The target is the molybdopterin synthase sulfur carrier subunit of a Schekmanbacteria bacterium: MTLKILYFAAIREKLGKKSEEITAREGETVGDLMKRLSEKYEIVAQMEKTLMVAVNKEYRDNSYLLKDGDEVALIPPVSGGQ

The starting antibody Fv, with heavy (H:) and light (L:) chains each numbered sequentially: VH: QVQLVQSGAEVKKPGSSVKVSCKASGGTFGNFIISWVRQAPGQGLEWMGWINLTLGVRNYAQKFQGRVIITADESSNTAYMELNSLKSEDTAVYYCAKNMNNFGSDDDPSDFGVLDIWGQGTMVTVSS VL: DIVLTQTPLSLPVSLGDQASISCRSSQSNLYSDGDNSLHWYLQKPGQSPKLLIYKTSNRYSGVPDRFSGSGSGTDFTLKISRVEAEDLGVYFCSQSYGFRYTTFGAGTKLELK

Computed backbone of the complex, before any changes:
């Protein structure tokens, strides 16, 4: 299945891209996807515990099952340490 | 100054739905995070969910997941909370409230839910 | 998940008394250092709640300095140094846990003896 990943704020800036299409296995959860993205991008790994993940504009936790065509937004908090 | 003005009281039958409006004045509505909180008579406060207007992202308390719909209309500066399949225990005053900080203002997430501006409340009575 | 326990549930006072209200969280807030995790609201009779103290000890704009908040980890306190008639009502503590949810204590009614 194909997912569209949206990057915001510090993640967008660090990666130099606003979005990415990713192929995913059937039955992959938000948690599984976040693990793969953390392995691929250090900035995602550093922020994993504080990121808000929204699927199709609704907050979802790690157990949420992803579907083909899902739009997954990675939304960091504004840095409290700035 | 930001003000939130809610729609008037409603009396509903069990099984029906209610949609409460919350109109903002002052500030920049598109940057708001609007929460909905209810209070049954003589009881405490219960958080229902929020909408982040900058991103159009919503979150619902697990208790209300599947029954509550939080929306907004930026052209009228109005947020809405719709509660479906009403029961007598849904009788409460329903408040909208604005998060003190806008989207992305601090990396300490505890700021996210601080509610500084509250609407006047909307009484919803569910009786047969 | 996280439960906020307020004590006492009713606090009878005379005007001019010092008052103290406790809020205990069932666990520390994982998103912050714990010292910035708790907020206080006052609801006067017939009114909406109003923000009093945010992030444990910060007084919101217009809140008199007779109100002070303190605490860390799981134990938090709101103090009123000299109770005035306008301070009567129900006090709620609250925590927010990232973007996931917000919880409230059951409330403490500050009322005249």

Every structure and binding effect described here is a computational prediction, not a measurement.

## Mutant 1

With H:G56A, H:S105R, H:D107I and L:F99L, predicted affinity is lower than that of the parent, here the starting design. In the parent, H:D107 in CDR-H3 rests against target P77, and L:F99 in CDR-L3 against target M52. Leucine gives up a ring suited to cradling methionine, but the mutant cannot be placed reliably and no single cause stands out.

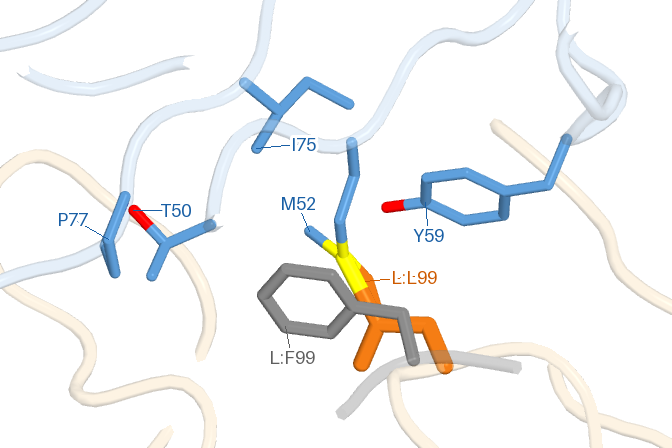
L:F99L near target M52 and Y59, with the old side chain gray, the new one orange and target residues blue. These views use one predicted model apiece and draw its polar contacts as dashes; the description keeps to bonds found in a majority of the models.

## Mutant 2

H:N31R, in CDR-H1, underperforms in silico. The asparagine has no lasting contact with the target, and the arginine leaves the binding mode uncertain, so contacts do not explain the loss.

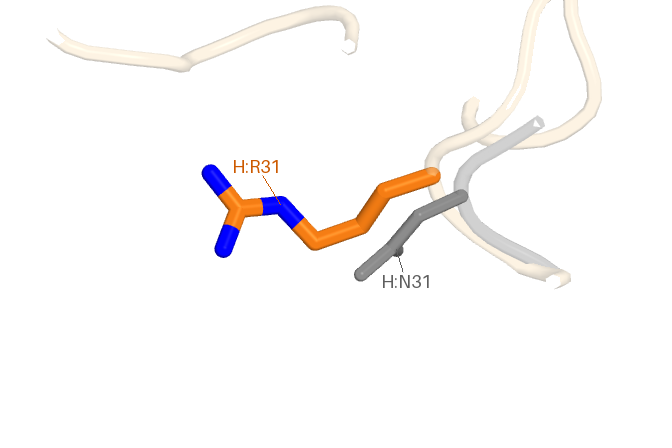
H:N31R, with no target residue close enough to draw.

## Mutant 3

Combining H:R58K, H:D107G and H:G113I gives a poorer predicted binder. H:R58 in CDR-H2 hydrogen-bonds to target K57 and Y59, backbone to backbone, which lysine could also do. The CDR-H3 substitutions remove the side chain lying on target P77 and add bulk at a noncontacting glycine. With no dependable model of the complex, their effects cannot be separated.

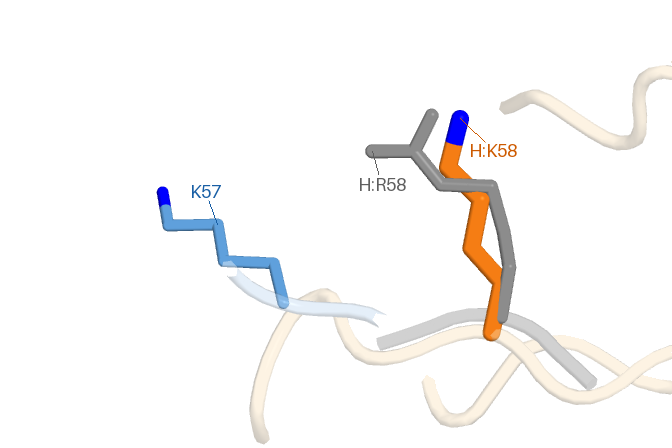
H:R58K beside target K57.

## Mutant 4

The set H:V57P, H:F103W, H:D107E and L:R100K lowers predicted affinity. All four original residues touch the target: H:V57 at M52, A54, K57 and E58, H:F103 at I75, H:D107 at P77, and L:R100 at Y59. The new contacts are unresolved, though proline might distort the adjacent backbone pairing at H:R58.

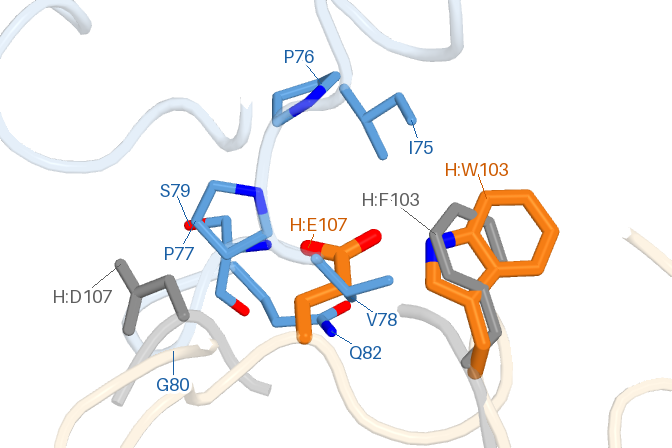
H:F103W and H:D107E laid onto the parent's pose, near target I75 through G80.

## Mutant 5

H:S105Q, H:D106F, H:D107E and L:F99S together underperform in silico. The two aspartates border target P77, H:D106 only loosely. No clear binding mode emerges, but serine is probably too small and polar to replace the phenylalanine on target M52.

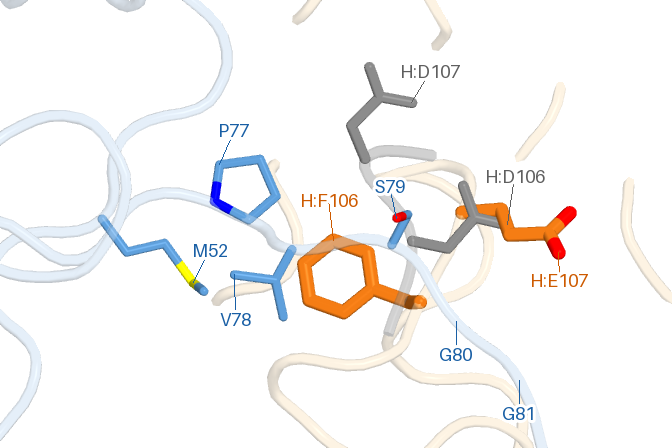
H:D106F and H:D107E near target P77 through G81.

## Mutant 6

Predicted affinity is lower with L:Y31Q, L:F99L and L:R100G. In the parent, L:Y31 in CDR-L1 grazes target K49, while L:F99 and L:R100 cover target M52 and Y59. The mutant's placement is uncertain; shrinking both CDR-L3 side chains plausibly leaves that patch poorly covered.

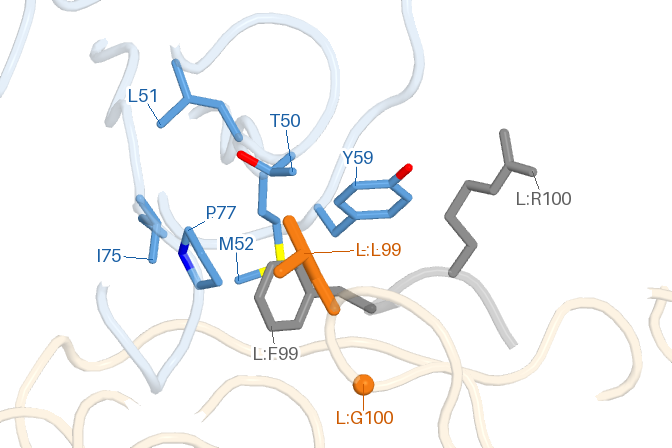
L:F99L and L:R100G near target M52 and Y59.

## Mutant 7

H:R58L, H:G104K and L:F99N make a poorer predicted binder. They remove a charge at the backbone pairing, enlarge a glycine that skims target V78, and offer a polar amide to hydrophobic target M52. Any of these could matter, and no trustworthy structure distinguishes them.

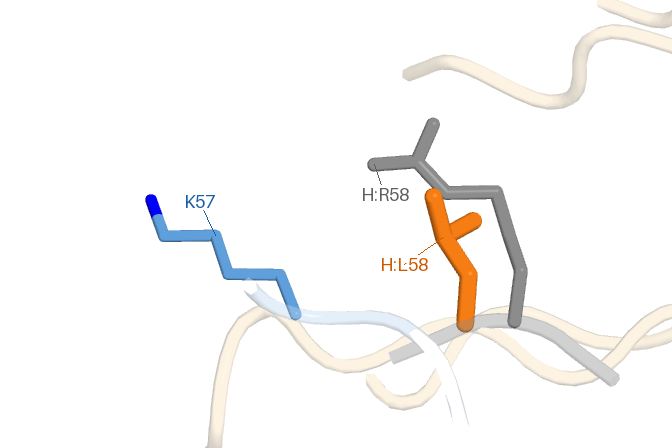
H:R58L beside target K57.

## Mutant 8

Carrying H:L53P, H:G56D, H:V57I and H:P109L, this mutant outperforms the parent in silico and replaces it. Where glycine only brushed target K57, H:D56 forms a salt bridge. H:I57 keeps target M52, A54 and K57 and trades E58 for I75, a natural partner for a larger aliphatic group.

H:R58 gains a hydrogen bond to the target K57 backbone, while H:F103 leaves target I75. Neither H:P53 nor H:L109 makes steady contact. The CDR-H2 contacts are a likely source of the gain, though no substitution is tested alone.

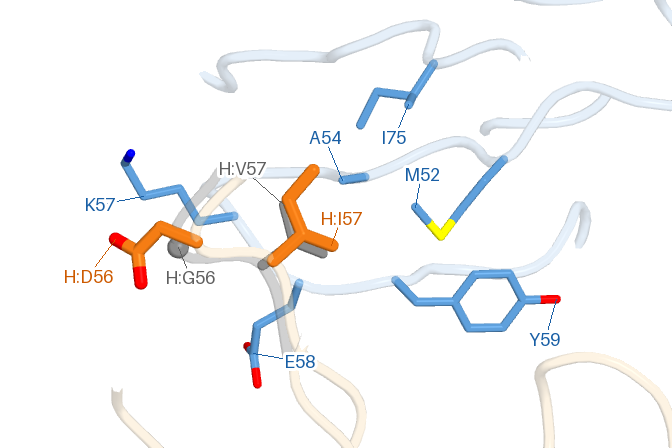
H:V57I and H:G56D with target M52, A54, K57 and I75.

## Mutant 9

With H:R58W alone, predicted affinity is far lower. The arginine pairs with the backbone of target K57 and Y59 and makes an additional bond to K57; the tryptophan mutant has no well-defined orientation. Side-chain identity thus seems to matter even at a largely main-chain contact, perhaps because a bulky, neutral ring fits poorly near target E58.

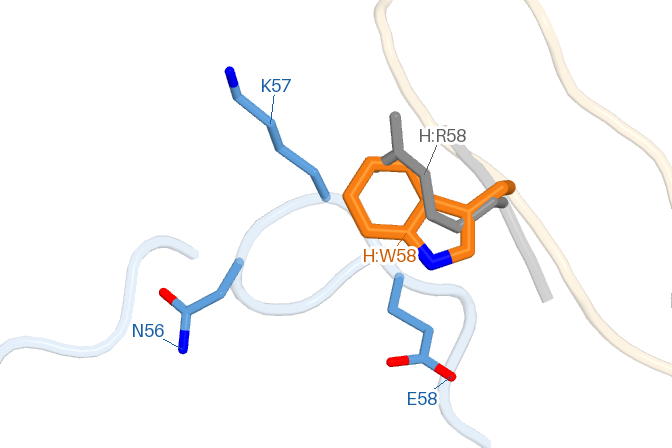
H:R58W near target N56, K57 and E58.

## Mutant 10

H:D108S yields a better predicted binder and is carried forward. The aspartate has no steady partner, and the serine only just reaches target T50, but H:F103 regains target I75. Removing one of three consecutive negative charges may help CDR-H3 settle against a largely nonpolar surface.

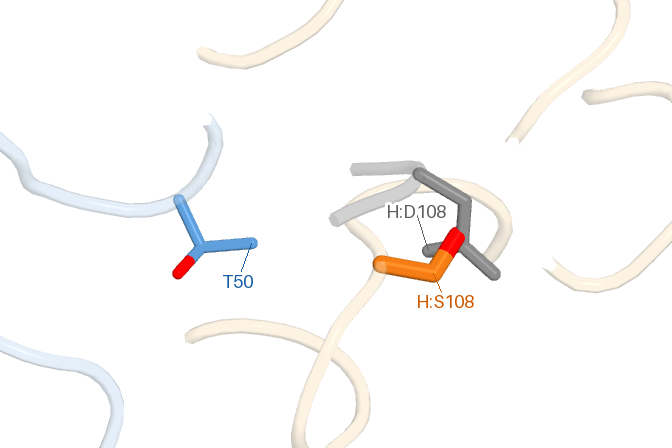
H:D108S near target T50, with the old binder laid onto the new pose.

## Mutant 11

H:W50V, H:I57D, H:D106Q and L:F99Y underperform by a wide margin in silico. In the parent, H:W50 and L:F99 both lie on target M52 and Y59, H:I57 contacts target A54, K57 and I75, and H:D106 hydrogen-bonds to target S79. The mutant cannot be positioned with confidence. Losing the indole and putting a carboxylate on the hydrophobic patch are the likeliest costs.

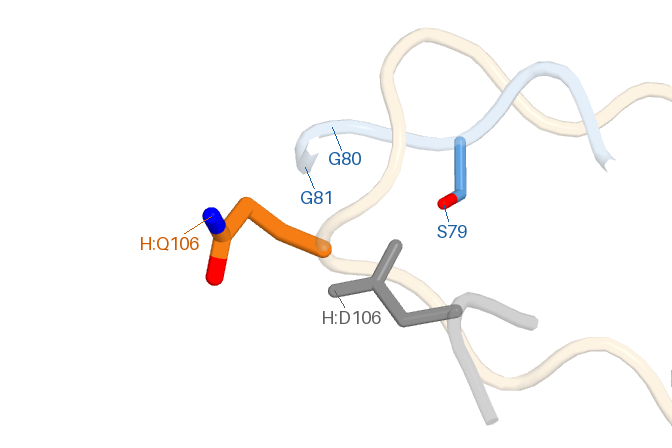
H:D106Q laid onto the parent's pose, near target S79, G80 and G81.

## Mutant 12

The combination H:D56N, H:R58Q, H:S105A and H:D106G is a much poorer predicted binder. It removes the charge needed for the salt bridge to target K57, neutralizes H:R58, and deletes the side chain of H:D106, the partner of target S79. The resulting geometry is uncertain, but the weakened polar network in CDR-H2 may contribute.

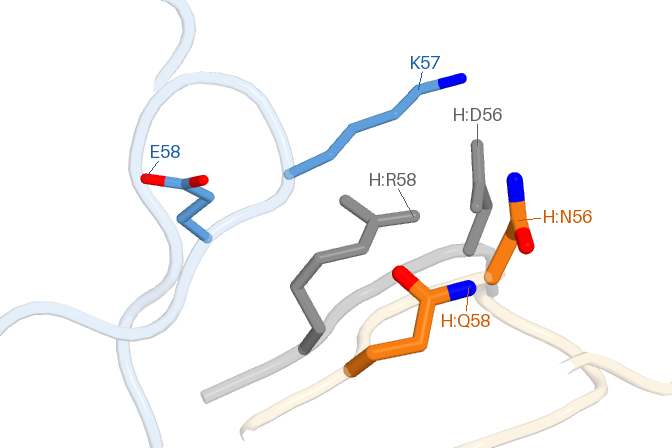
H:R58Q and H:D56N beside target K57 and E58.

## Mutant 13

With H:N52L, H:G104T, L:D33N and L:F99Y, predicted affinity is higher, and all four are kept. L:Y99 preserves ring packing on target M52 and Y59 and adds a hydrogen bond to the target T50 backbone. H:T104 meets target G81, whereas glycine skimmed S79, and H:D56 now also packs against target K57. H:L52 and L:N33 make no steady contact. L:F99Y also appears in mutant 11, so that loss probably stems from its companions.

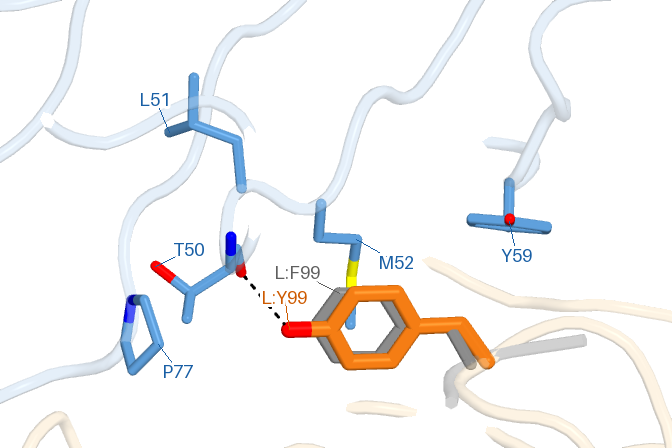
L:F99Y with target T50, M52 and Y59.

## Mutant 14

H:R58K, H:F103M and H:D107G outperform the parent in silico, giving a new parent. H:K58 retains the backbone pairing but loses the extra bond to target K57. H:F103 had spanned target M52 and I75 through V78; methionine disengages, and the binder shifts.

H:G107 now lies lightly against target F8, A9, I75 and P76, H:D106 pairs with the target A9 backbone, and H:L109 covers target M52 and I75. H:I57 regains target M52, while H:L55 loses target I75 and H:Y60 loses target E58. Glycine may permit this rearrangement, yet H:R58K and H:D107G also occur in mutant 3, so their value appears to depend on context.

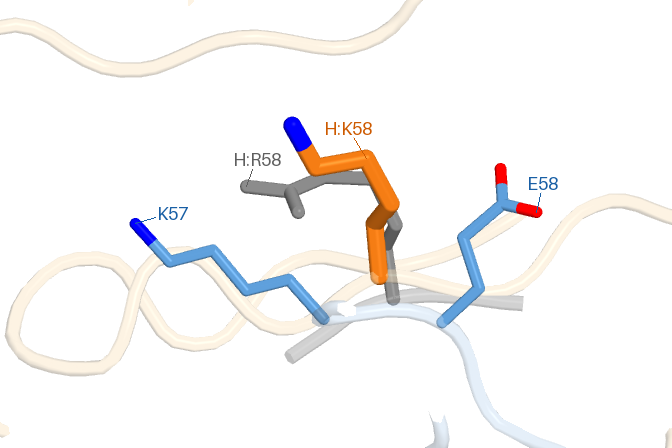
H:R58K beside target K57 and E58.

## Mutant 15

H:L55F, H:D106N, H:L109N and L:Y99L give far lower predicted affinity. The binder moves, and H:N109 loses both the leucine's packing and its backbone bonds to target P76 and V78. H:N106 leaves target A9, and H:S108 leaves target V78. H:F55 adds target I75 to its contact with F8, and L:L99 still touches target M52 and Y59, so release of CDR-H3 is the most plausible explanation.

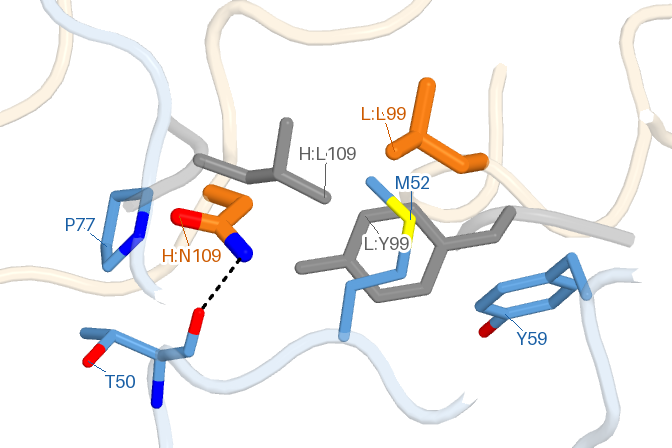
H:L109N and L:Y99L near target T50, M52, Y59 and P77, with the old binder laid onto the new pose.

## Mutant 16

L:G98S, in CDR-L3, is a poorer predicted binder. Neither residue contacts the target steadily, yet the binder shifts: H:I57 loses target M52 and H:D106 loses target A9. New contacts of H:L55, H:M103 and H:L109 with target I75, P77 and T50, respectively, apparently do not compensate. Glycine may allow a loop shape that serine disfavors.

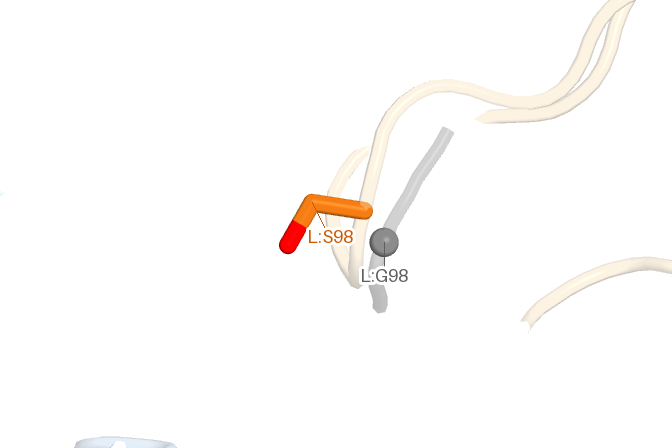
L:G98S, with no target residue close enough to draw.

## What the predictions favor

The best design is mutant 14, a far better predicted binder than the start, with a confidently modelled interface: VH: QVQLVQSGAEVKKPGSSVKVSCKASGGTFGNFIISWVRQAPGQGLEWMGWILPTLDIKNYAQKFQGRVIITADESSNTAYMELNSLKSEDTAVYYCAKNMNNMTSDGSLSDFGVLDIWGQGTMVTVSS VL: DIVLTQTPLSLPVSLGDQASISCRSSQSNLYSNGDNSLHWYLQKPGQSPKLLIYKTSNRYSGVPDRFSGSGSGTDFTLKISRVEAEDLGVYFCSQSYGYRYTTFGAGTKLELK

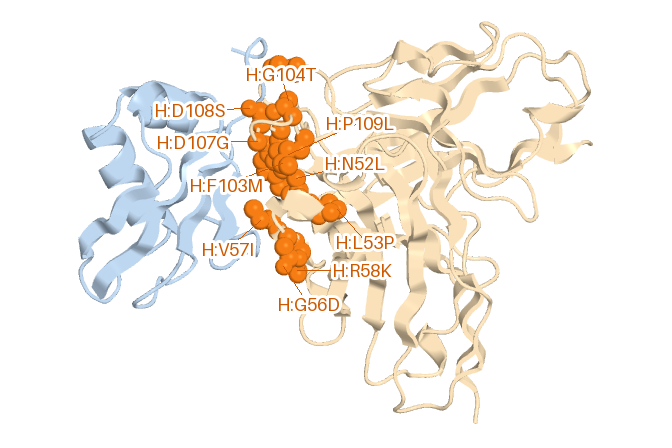
The final complex, with the target pale blue, the binder pale orange and side chains that differ from the start as orange spheres.

The predictions favor hydrophobic cover for the target's strand residues F8, M52, A54 and I75, supplied by aliphatic H:L55, H:I57 and H:L109. Aromatic H:W50 and L:Y99 lie across target M52 and Y59.

Backbone pairing holds the edges: H:K58 with target K57 and Y59, H:D106 with target A9, and H:L109 with target P76 and V78. The favored charges are an acid at H:56 beside target K57, arginine or lysine at H:58, and L:R100, which packs on target Y59 and forms a salt bridge with target D61. Small residues suit H:107 and H:108 in the final arrangement.

Single substitutions argue against tryptophan at H:58, arginine at H:31 and serine at L:98. Less directly, the combined mutants advise against polar residues at H:57 and H:109, and against giving up the rings at H:50 and L:99.